The starting design is a 66-residue minibinder whose two helices, joined by a short loop, lie against a mostly helical face of a RiboL-PSP-HEPN domain-containing protein from Bacillales.

Target sequence: METIIDIQFKENKELLDFLEGQNEVSFRNDMDNKLKKILLLSGASYFEKEITDIVVKYIQEHSAGNDFIVSFVKNKAIQRQYHTYFDWKGKNANQFWGLFGSDFKTETEKQIKEKELESNVKSFLELGELRNNLVHQNAGTYVIDKTTEEIYGLYRNALPFLSYLRERLS

Starting binder: MKKSKKIRNAMKALERFIEIVAELIKRLSKDDDDNDREIEILKWLYKQIAKYYEVIEPLEKKIKKK

Predicted starting complex, target first:
């Protein structure tokens, strides 16, 4: 399914190609620097929303309709917690699996290996690390050390991890 | 692609980026979380996109004269 990030990538390319065709190379480069920041923030925000919704739904569906349990979990484990779920500089999501207990972690680690999803998890983590670097820097001076194509590639390669997570926490 | 269509596509792309940034700001503002720096970056990007209209609009006029 085409997402807003897919549309952004296509339109970034069209806009930059237009400027290059008008011999506006300085503006093309300036615009590229800004547009890839938008793409990065959109991609990272997409995963944050989708994963947060997956976790909320999982708790709601597995709490036997107890709204007090759901509220406690939201307040202590979900609100303001997304960025703490992962070791963004690492290569796996084992920290996140561990939140659900050691048996869940062991089983999920095995499934990730069996389904050959390691690179998909790594791309998800790298996209989040790029977002973290951006938000802790001065936006006017920070230059992302990735091309628009590389950022989009990380987003695309992270989608199978998101799909796995939807199924795993269903 | 004709030059007039490329300009219309460029203007549509800028309009969509404005909509995307505005929607991200709106969504992130609802959470009342650690999104303040992200929202500030998005607001700065919004202002930068507005400046790009000033570059592209004159190019549109040049092409329409021919």
């Amino acid at each position: 399914m085409e997402t807003i990030i897919d549309i952004q990538f296509k339109e970034n390319k069209e806009l930059l190609d237009f400027l290059e065709g008008q011999n506006e190379v300085s503006f093309r480069n300036d615009m590229d620097n800004k547009l890839k920041k938008i793409l990065l923030l959109s991609g990272a925000s997409y995963f944050e929303k989708e994963i947060t919704d997956i976790v909320v739904k999982y708790i709601q569906e597995h709490s036997a309709g107890n709204d007090f349990i759901v509220s406690f979990v939201k307040n202590k484990a979900i609100q303001r917690q997304y960025h703490t779920y992962f070791d963004w500089k690492g290569k796996n999501a084992n920290q996140f699996w561990g939140l659900f207990g050691s048996d869940f972690k062991t089983e999920t680690e095995k499934q990730i290996k069996e389904k050959e999803l390691e690179s998909n998890v790594k791309s998800f983590l790298e996209l989040g690390e790029l977002r973290n670097n951006l938000v802790h820097q001065n936006a006017g001076t920070y230059v992302i050390d990735k091309t628009t194509e590389e950022i989009y590639g990380l987003y695309r390669n992270a989608l199978p991890f998101l799909s796995y997570l939807r199924e795993r926490l269903s | 692609m004709k030059k007039s269509k490329k300009i219309r596509n460029a203007m549509k792309a800028l309009e969509r980026f404005i909509e995307i940034v505005a929607e991200l700001i709106k969504r992130l503002s609802k959470d009342d979380d650690d999104n303040d720096r992200e929202i500030e970056i998005l607001k700065w990007l919004y202002k930068q996109i507005a400046k790009y209209y000033e570059v592209i609009e004159p190019l549109e006029k040049k092409i329409k004269k021919k």

The binder's first helix runs across target Phe18, Leu15 and Glu11 toward Ser45, and its loop reaches target Arg80. The second helix returns over target Val135, Ile38, Lys34 and Phe27. Every structure and effect here is computed, and none has been confirmed by experiment. Each mutant is built on and compared with the template, meaning the best design so far.

What does V55R do to the starting design? It brings a large predicted gain and becomes the template. Val55 only rests against target Phe27, whereas arginine keeps that contact and forms a salt bridge with target Asp30. Its long stem and charged tip probably suit this pairing of a ring and an acid.

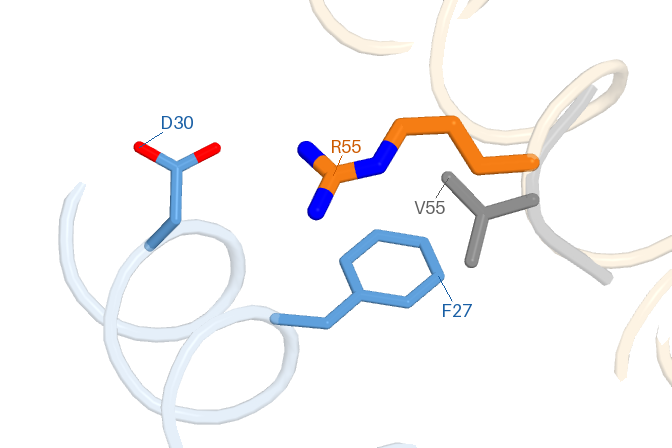
V55R beside target Phe27 and Asp30, with the old side chain gray, the new one orange and target residues blue. Dashes in these pictures mark polar contacts in a single prediction; only those that persist from model to model count as bonds in the text.

How does I41W/Y52N/I56V compare? It is predicted to bind much more weakly. Binder Trp41 keeps isoleucine's contacts with target Leu134, Val135 and Ala139 and spreads to neighbors including Lys37 and Tyr142. Asn52 gives up tyrosine's hold on target Asp30 and Lys34, while Val56 stays on Phe27. The wider reach of tryptophan does not ensure a better interface, though no single mutation can be blamed.

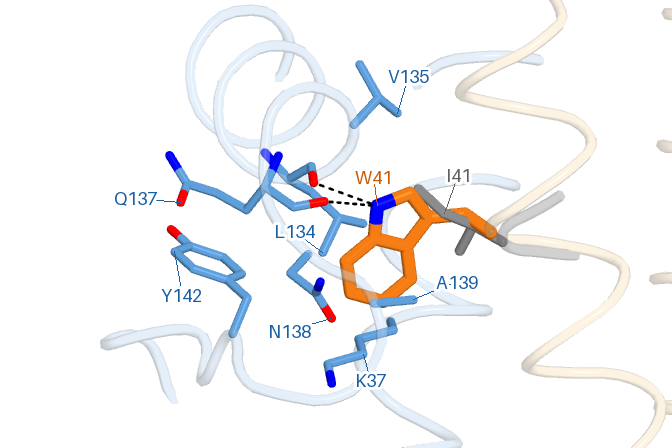
I41W with target Lys37, Leu134, Val135, Gln137, Asn138, Ala139 and Tyr142.

What follows from I7L/L45M/R55M? A large predicted loss. Binder Leu7 and Met45 touch the same target residues as their predecessors. Met55 still meets target Phe27 but has no charge to offer Asp30, so the missing salt bridge is a likely contributor.

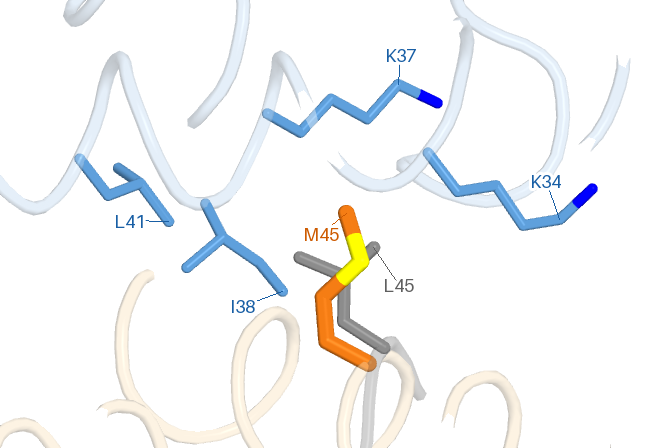
L45M with target Lys34, Lys37, Ile38 and Leu41.

Does I7T change anything? Predicted binding stays about level, and the template stands. Isoleucine leans on target Phe18, which the smaller threonine only grazes. Binder Lys6 and Ala10 also cover that ring, perhaps making this contact dispensable.

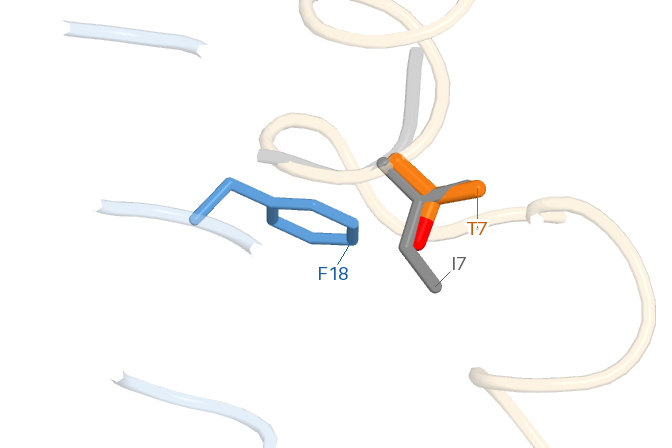
I7T beside target Phe18.

What happens with L45W? The mutant is predicted to bind far more weakly. Binder Leu45 nestles among target Lys34, Lys37 and Ile38, and with tryptophan there the complex has no reliable pose. Since this is the only mutation, the likeliest reading is that the site cannot accommodate so bulky a ring.

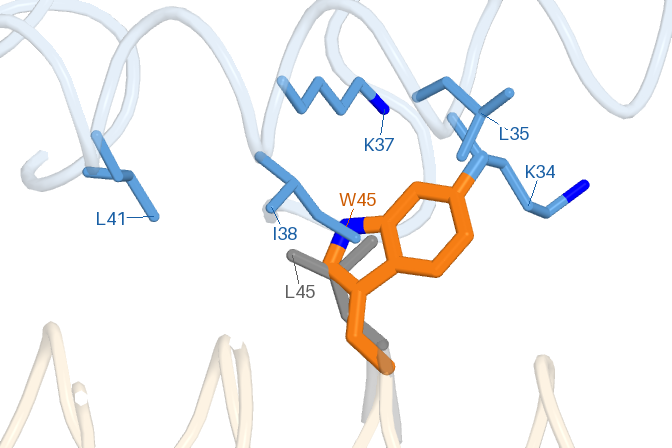
L45W with target Lys34, Leu35, Lys37, Ile38 and Leu41.

And D32E, in the loop? No real change is predicted. Both acids merely brush target Gln79 and Arg80, so the extra length finds no new partner.

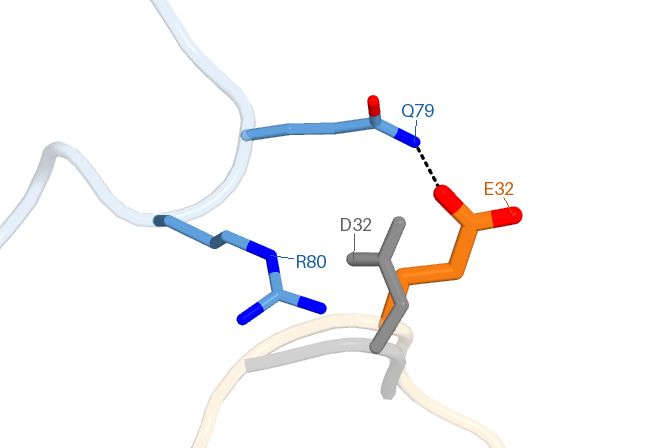
D32E near target Gln79 and Arg80.

Where does I56F land? About even with the template in the prediction, so it is not kept. Isoleucine touches target Phe27, and phenylalanine extends to Phe18 and Met31 as well. This hydrophobic patch seems to have room for a ring without rewarding it.

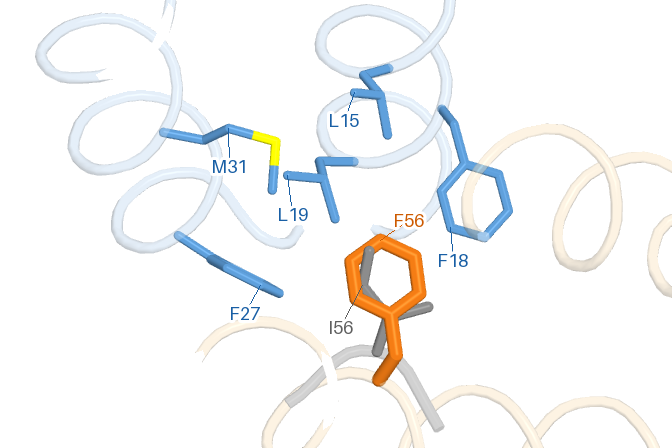
I56F with target Leu15, Phe18, Leu19, Phe27 and Met31.

What is the effect of K6R/F17M/I63R? Together they are predicted to be neutral. Binder Arg6 lies on target Phe18 as lysine did, and Arg63 loosens the contact with Gln22. Met17 retains target Gln8 and Leu35 but lets go of Glu11 and Asn12, suggesting that position 17 need not be aromatic.

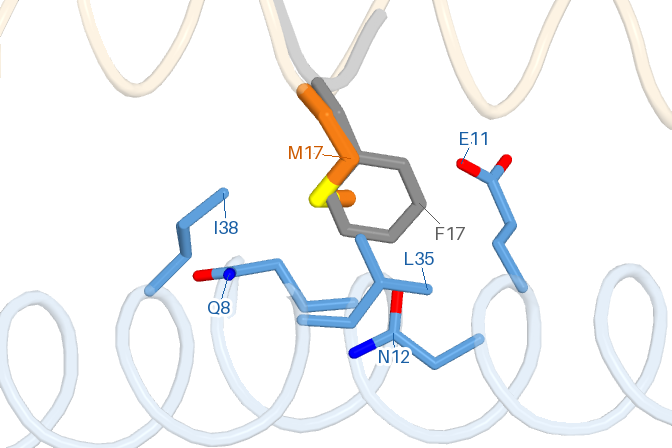
F17M with target Gln8, Glu11, Asn12, Leu35 and Ile38.

How does A13M/D32P/I41L/I49E fare? It suffers a large predicted loss, with no dependable pose to inspect. In the template, binder Ala13 and Asp32 hardly reach the target, while Ile41 sits on target Leu134, Val135 and Ala139, and Ile49 on target Ile38. A charge against Ile38 is a plausible problem, but the mutations cannot be separated.

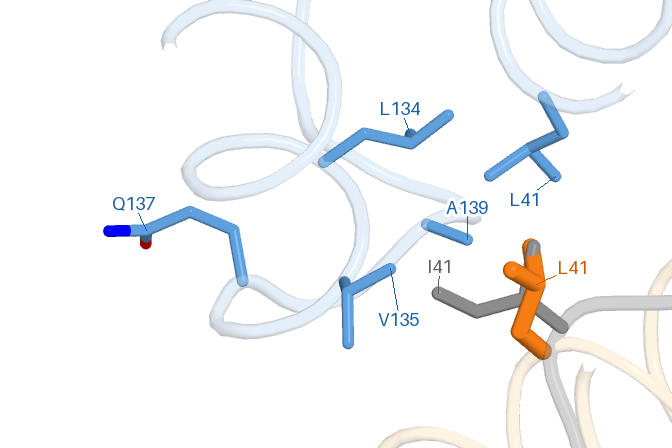
I41L with target Leu41, Leu134, Val135, Gln137 and Ala139.

What about K6E/D33W/L59H? This mutant is predicted to bind more weakly. Binder Glu6 stays on target Phe18, but Trp33 trades aspartate's hydrogen bond to the target Arg80 backbone for contact with Thr52. His59 abandons leucine's contacts with target Phe18 and Glu24, and binder Lys62 loses its salt bridge to Glu24. The cost may be spread over both regions.

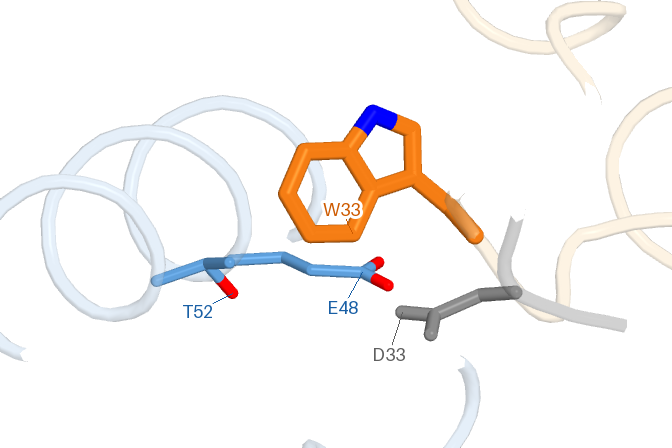
D33W with target Glu48 and Thr52, the old binder laid onto the new pose.

What comes of A13L/L14Y/L24I/I41V? The result is a predicted loss. Binder Leu13 gains contact with target Glu11 and Glu14, and Ile24 stays on Ser42. However, Tyr14 slips off target Met31 and scarcely meets Leu15, while the shorter Val41 no longer reaches Val135. Thinner hydrophobic packing at those sites could explain the outcome.

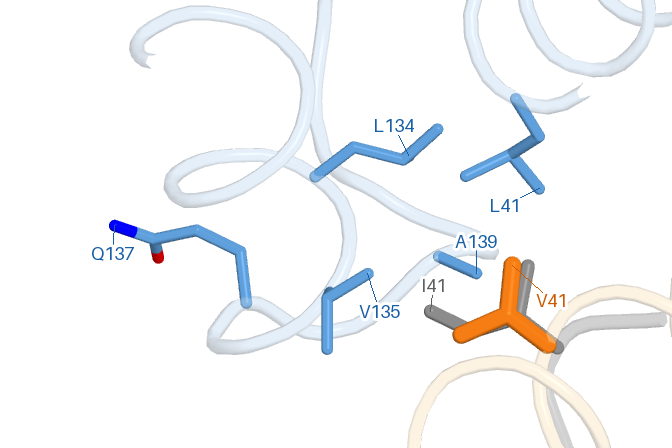
I41V with target Leu41, Leu134, Val135, Gln137 and Ala139.

Does W44F matter? Predicted binding is essentially unchanged, and tryptophan stays. Phenylalanine covers the same target residues, Lys34, Ala139 and Gly140, so a single nonpolar ring appears sufficient.

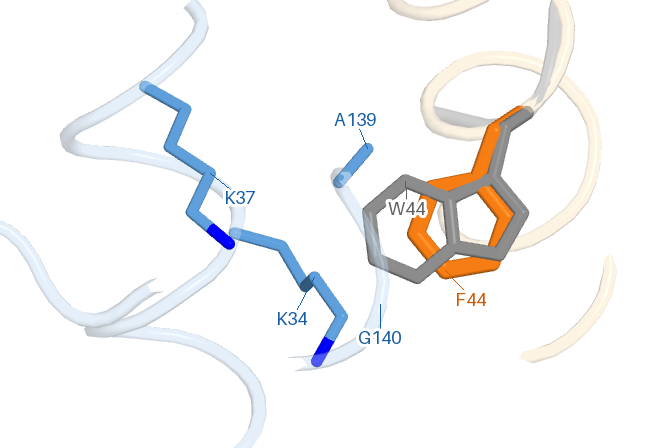
W44F with target Lys34, Lys37, Ala139 and Gly140.

How does N9R/F17N/Q48E perform? It is predicted to bind more tightly and becomes the template. Binder Asn9 has no lasting contact, but arginine forms a salt bridge with target Glu14. Asn17 hydrogen-bonds to target Gln8 and Asn12, which phenylalanine only lay against. Binder Glu48 adds a salt bridge to glutamine's contact with target Lys34. Each matches the polarity or charge of its partners, although their shares of the gain are unknown.

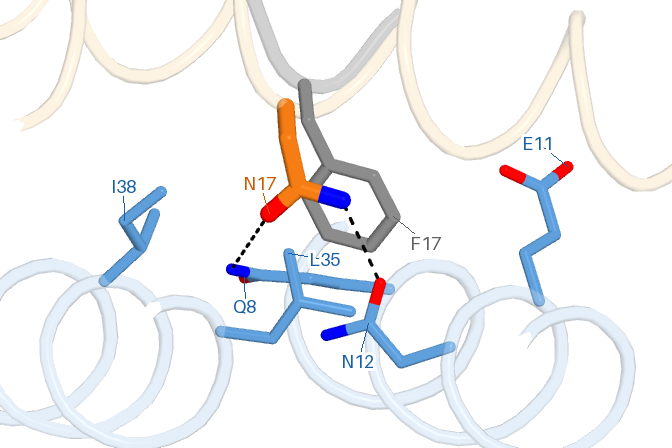
F17N with target Gln8, Glu11, Asn12, Leu35 and Ile38.

What does K3L/A13I/D33Q/Y52G do? It gives a predicted gain, and all four mutations are carried forward. Binder Leu3 and Gln33 reach target Phe18 and Arg80 respectively, where their predecessors had no stable contact. Ile13 adds target Glu14 to alanine's contacts with Glu11 and Leu15, and binder Arg9 picks up a salt bridge to Glu11. Gly52 surrenders tyrosine's hydrogen bonds to target Asp30 and Lys34 and most of its packing. Either the other mutations compensate, or the tyrosine matters less than its contacts suggest.

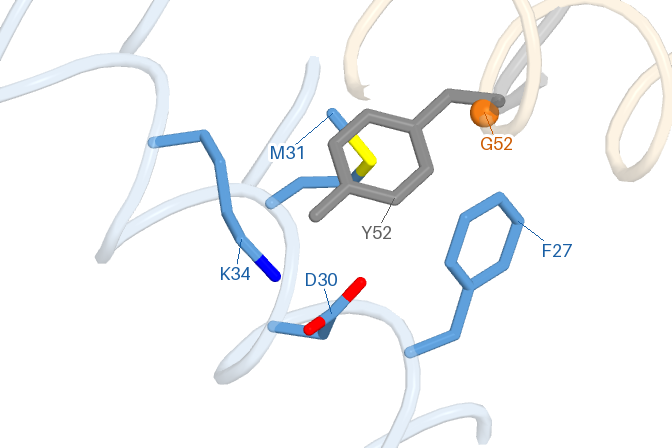
Y52G with target Phe27, Asp30, Met31 and Lys34.

What is the outcome of K6Q/L28G/W44Y? Much weaker binding is predicted, and the pose shifts. Binder Gln6, Ile7 and Ala10 all leave target Phe18. Gly28 makes a backbone hydrogen bond with target Arg80, where leucine had no firm contact. Tyr44 keeps only Gly140 of tryptophan's target partners. Glycine may loosen the first helix, or tyrosine's hydroxyl may fit poorly, but neither is tested alone.

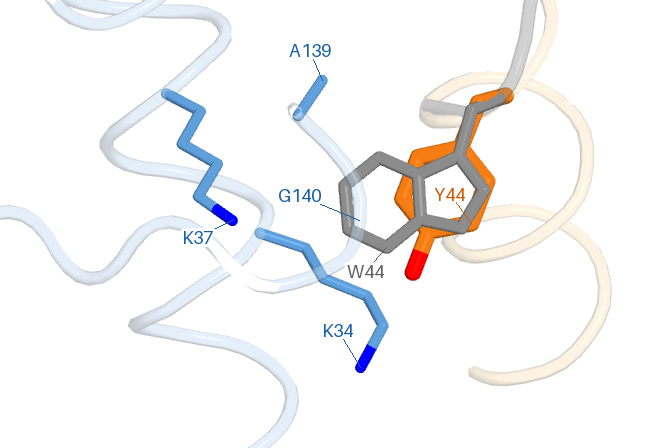
W44Y with target Lys34, Lys37, Ala139 and Gly140.

How does K6Q/D31R/A50T compare? The prediction is a tie, so the template stays. Binder Gln6 remains on target Phe18 here, suggesting that K6Q alone does not explain the previous shift. Position 50 stays clear of the target. Arg31 replaces a like-charge approach to target Glu48 with a salt bridge, and the contacts do not explain why this brings no net benefit.

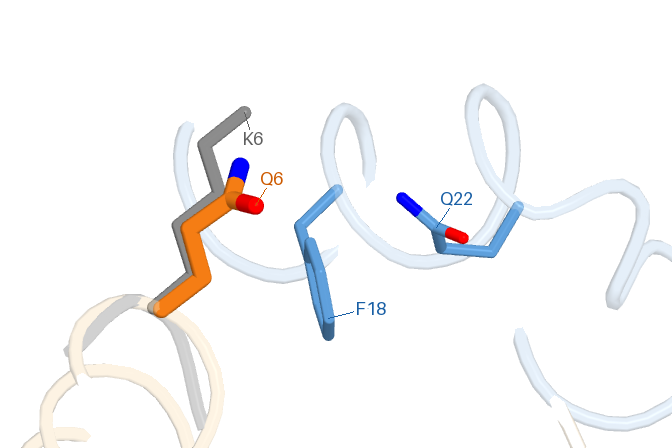
K6Q with target Phe18 and Gln22.

The best design overall carries K3L/N9R/A13I/F17N/D33Q/Q48E/Y52G/V55R. It is predicted to bind far more tightly than the start, with a confidently modelled interface.

Final binder: MKLSKKIRRAMKILERNIEIVAELIKRLSKDDQDNDREIEILKWLYKEIAKGYERIEPLEKKIKKK

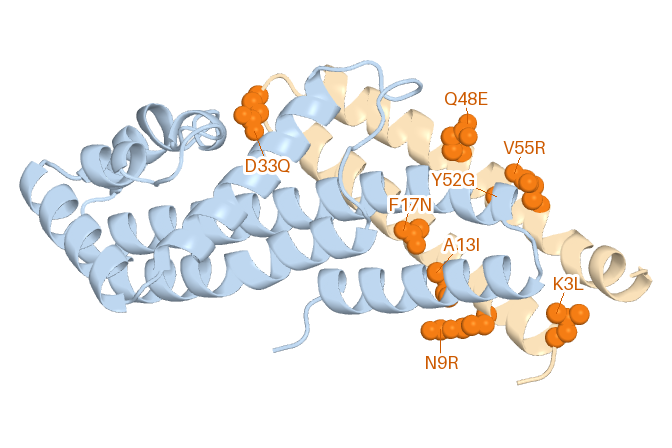
The final complex, with the target pale blue, the binder pale orange and side chains that differ from the start as orange spheres.

Against this target, the predictions favor a snug hydrophobic center bordered by matched charges. The center keeps binder Leu45 and Ile49 on target Ile38, Ile41 on target Leu134, Val135 and Ala139, and Leu14 on target Leu15. Tryptophan or phenylalanine serves at position 44. At the border, the best-supported choice is binder Arg55, spanning target Phe27 and Asp30. Favored only in combination are binder Arg9 facing target Glu11 and Glu14, Asn17 near Asn12, and Glu48 facing Lys34, as are Leu3 and Ile13 along the first helix.

The predictions argue most directly against tryptophan at binder position 45. They also caution against removing the charge at 55, replacing Ile41, making 49 acidic or pairing Gly28 with Tyr44, though each of those comes from combined mutations. Positions 7, 32 and 56 tolerate the single substitutions tried, and extra contacts alone do not guarantee a predicted gain.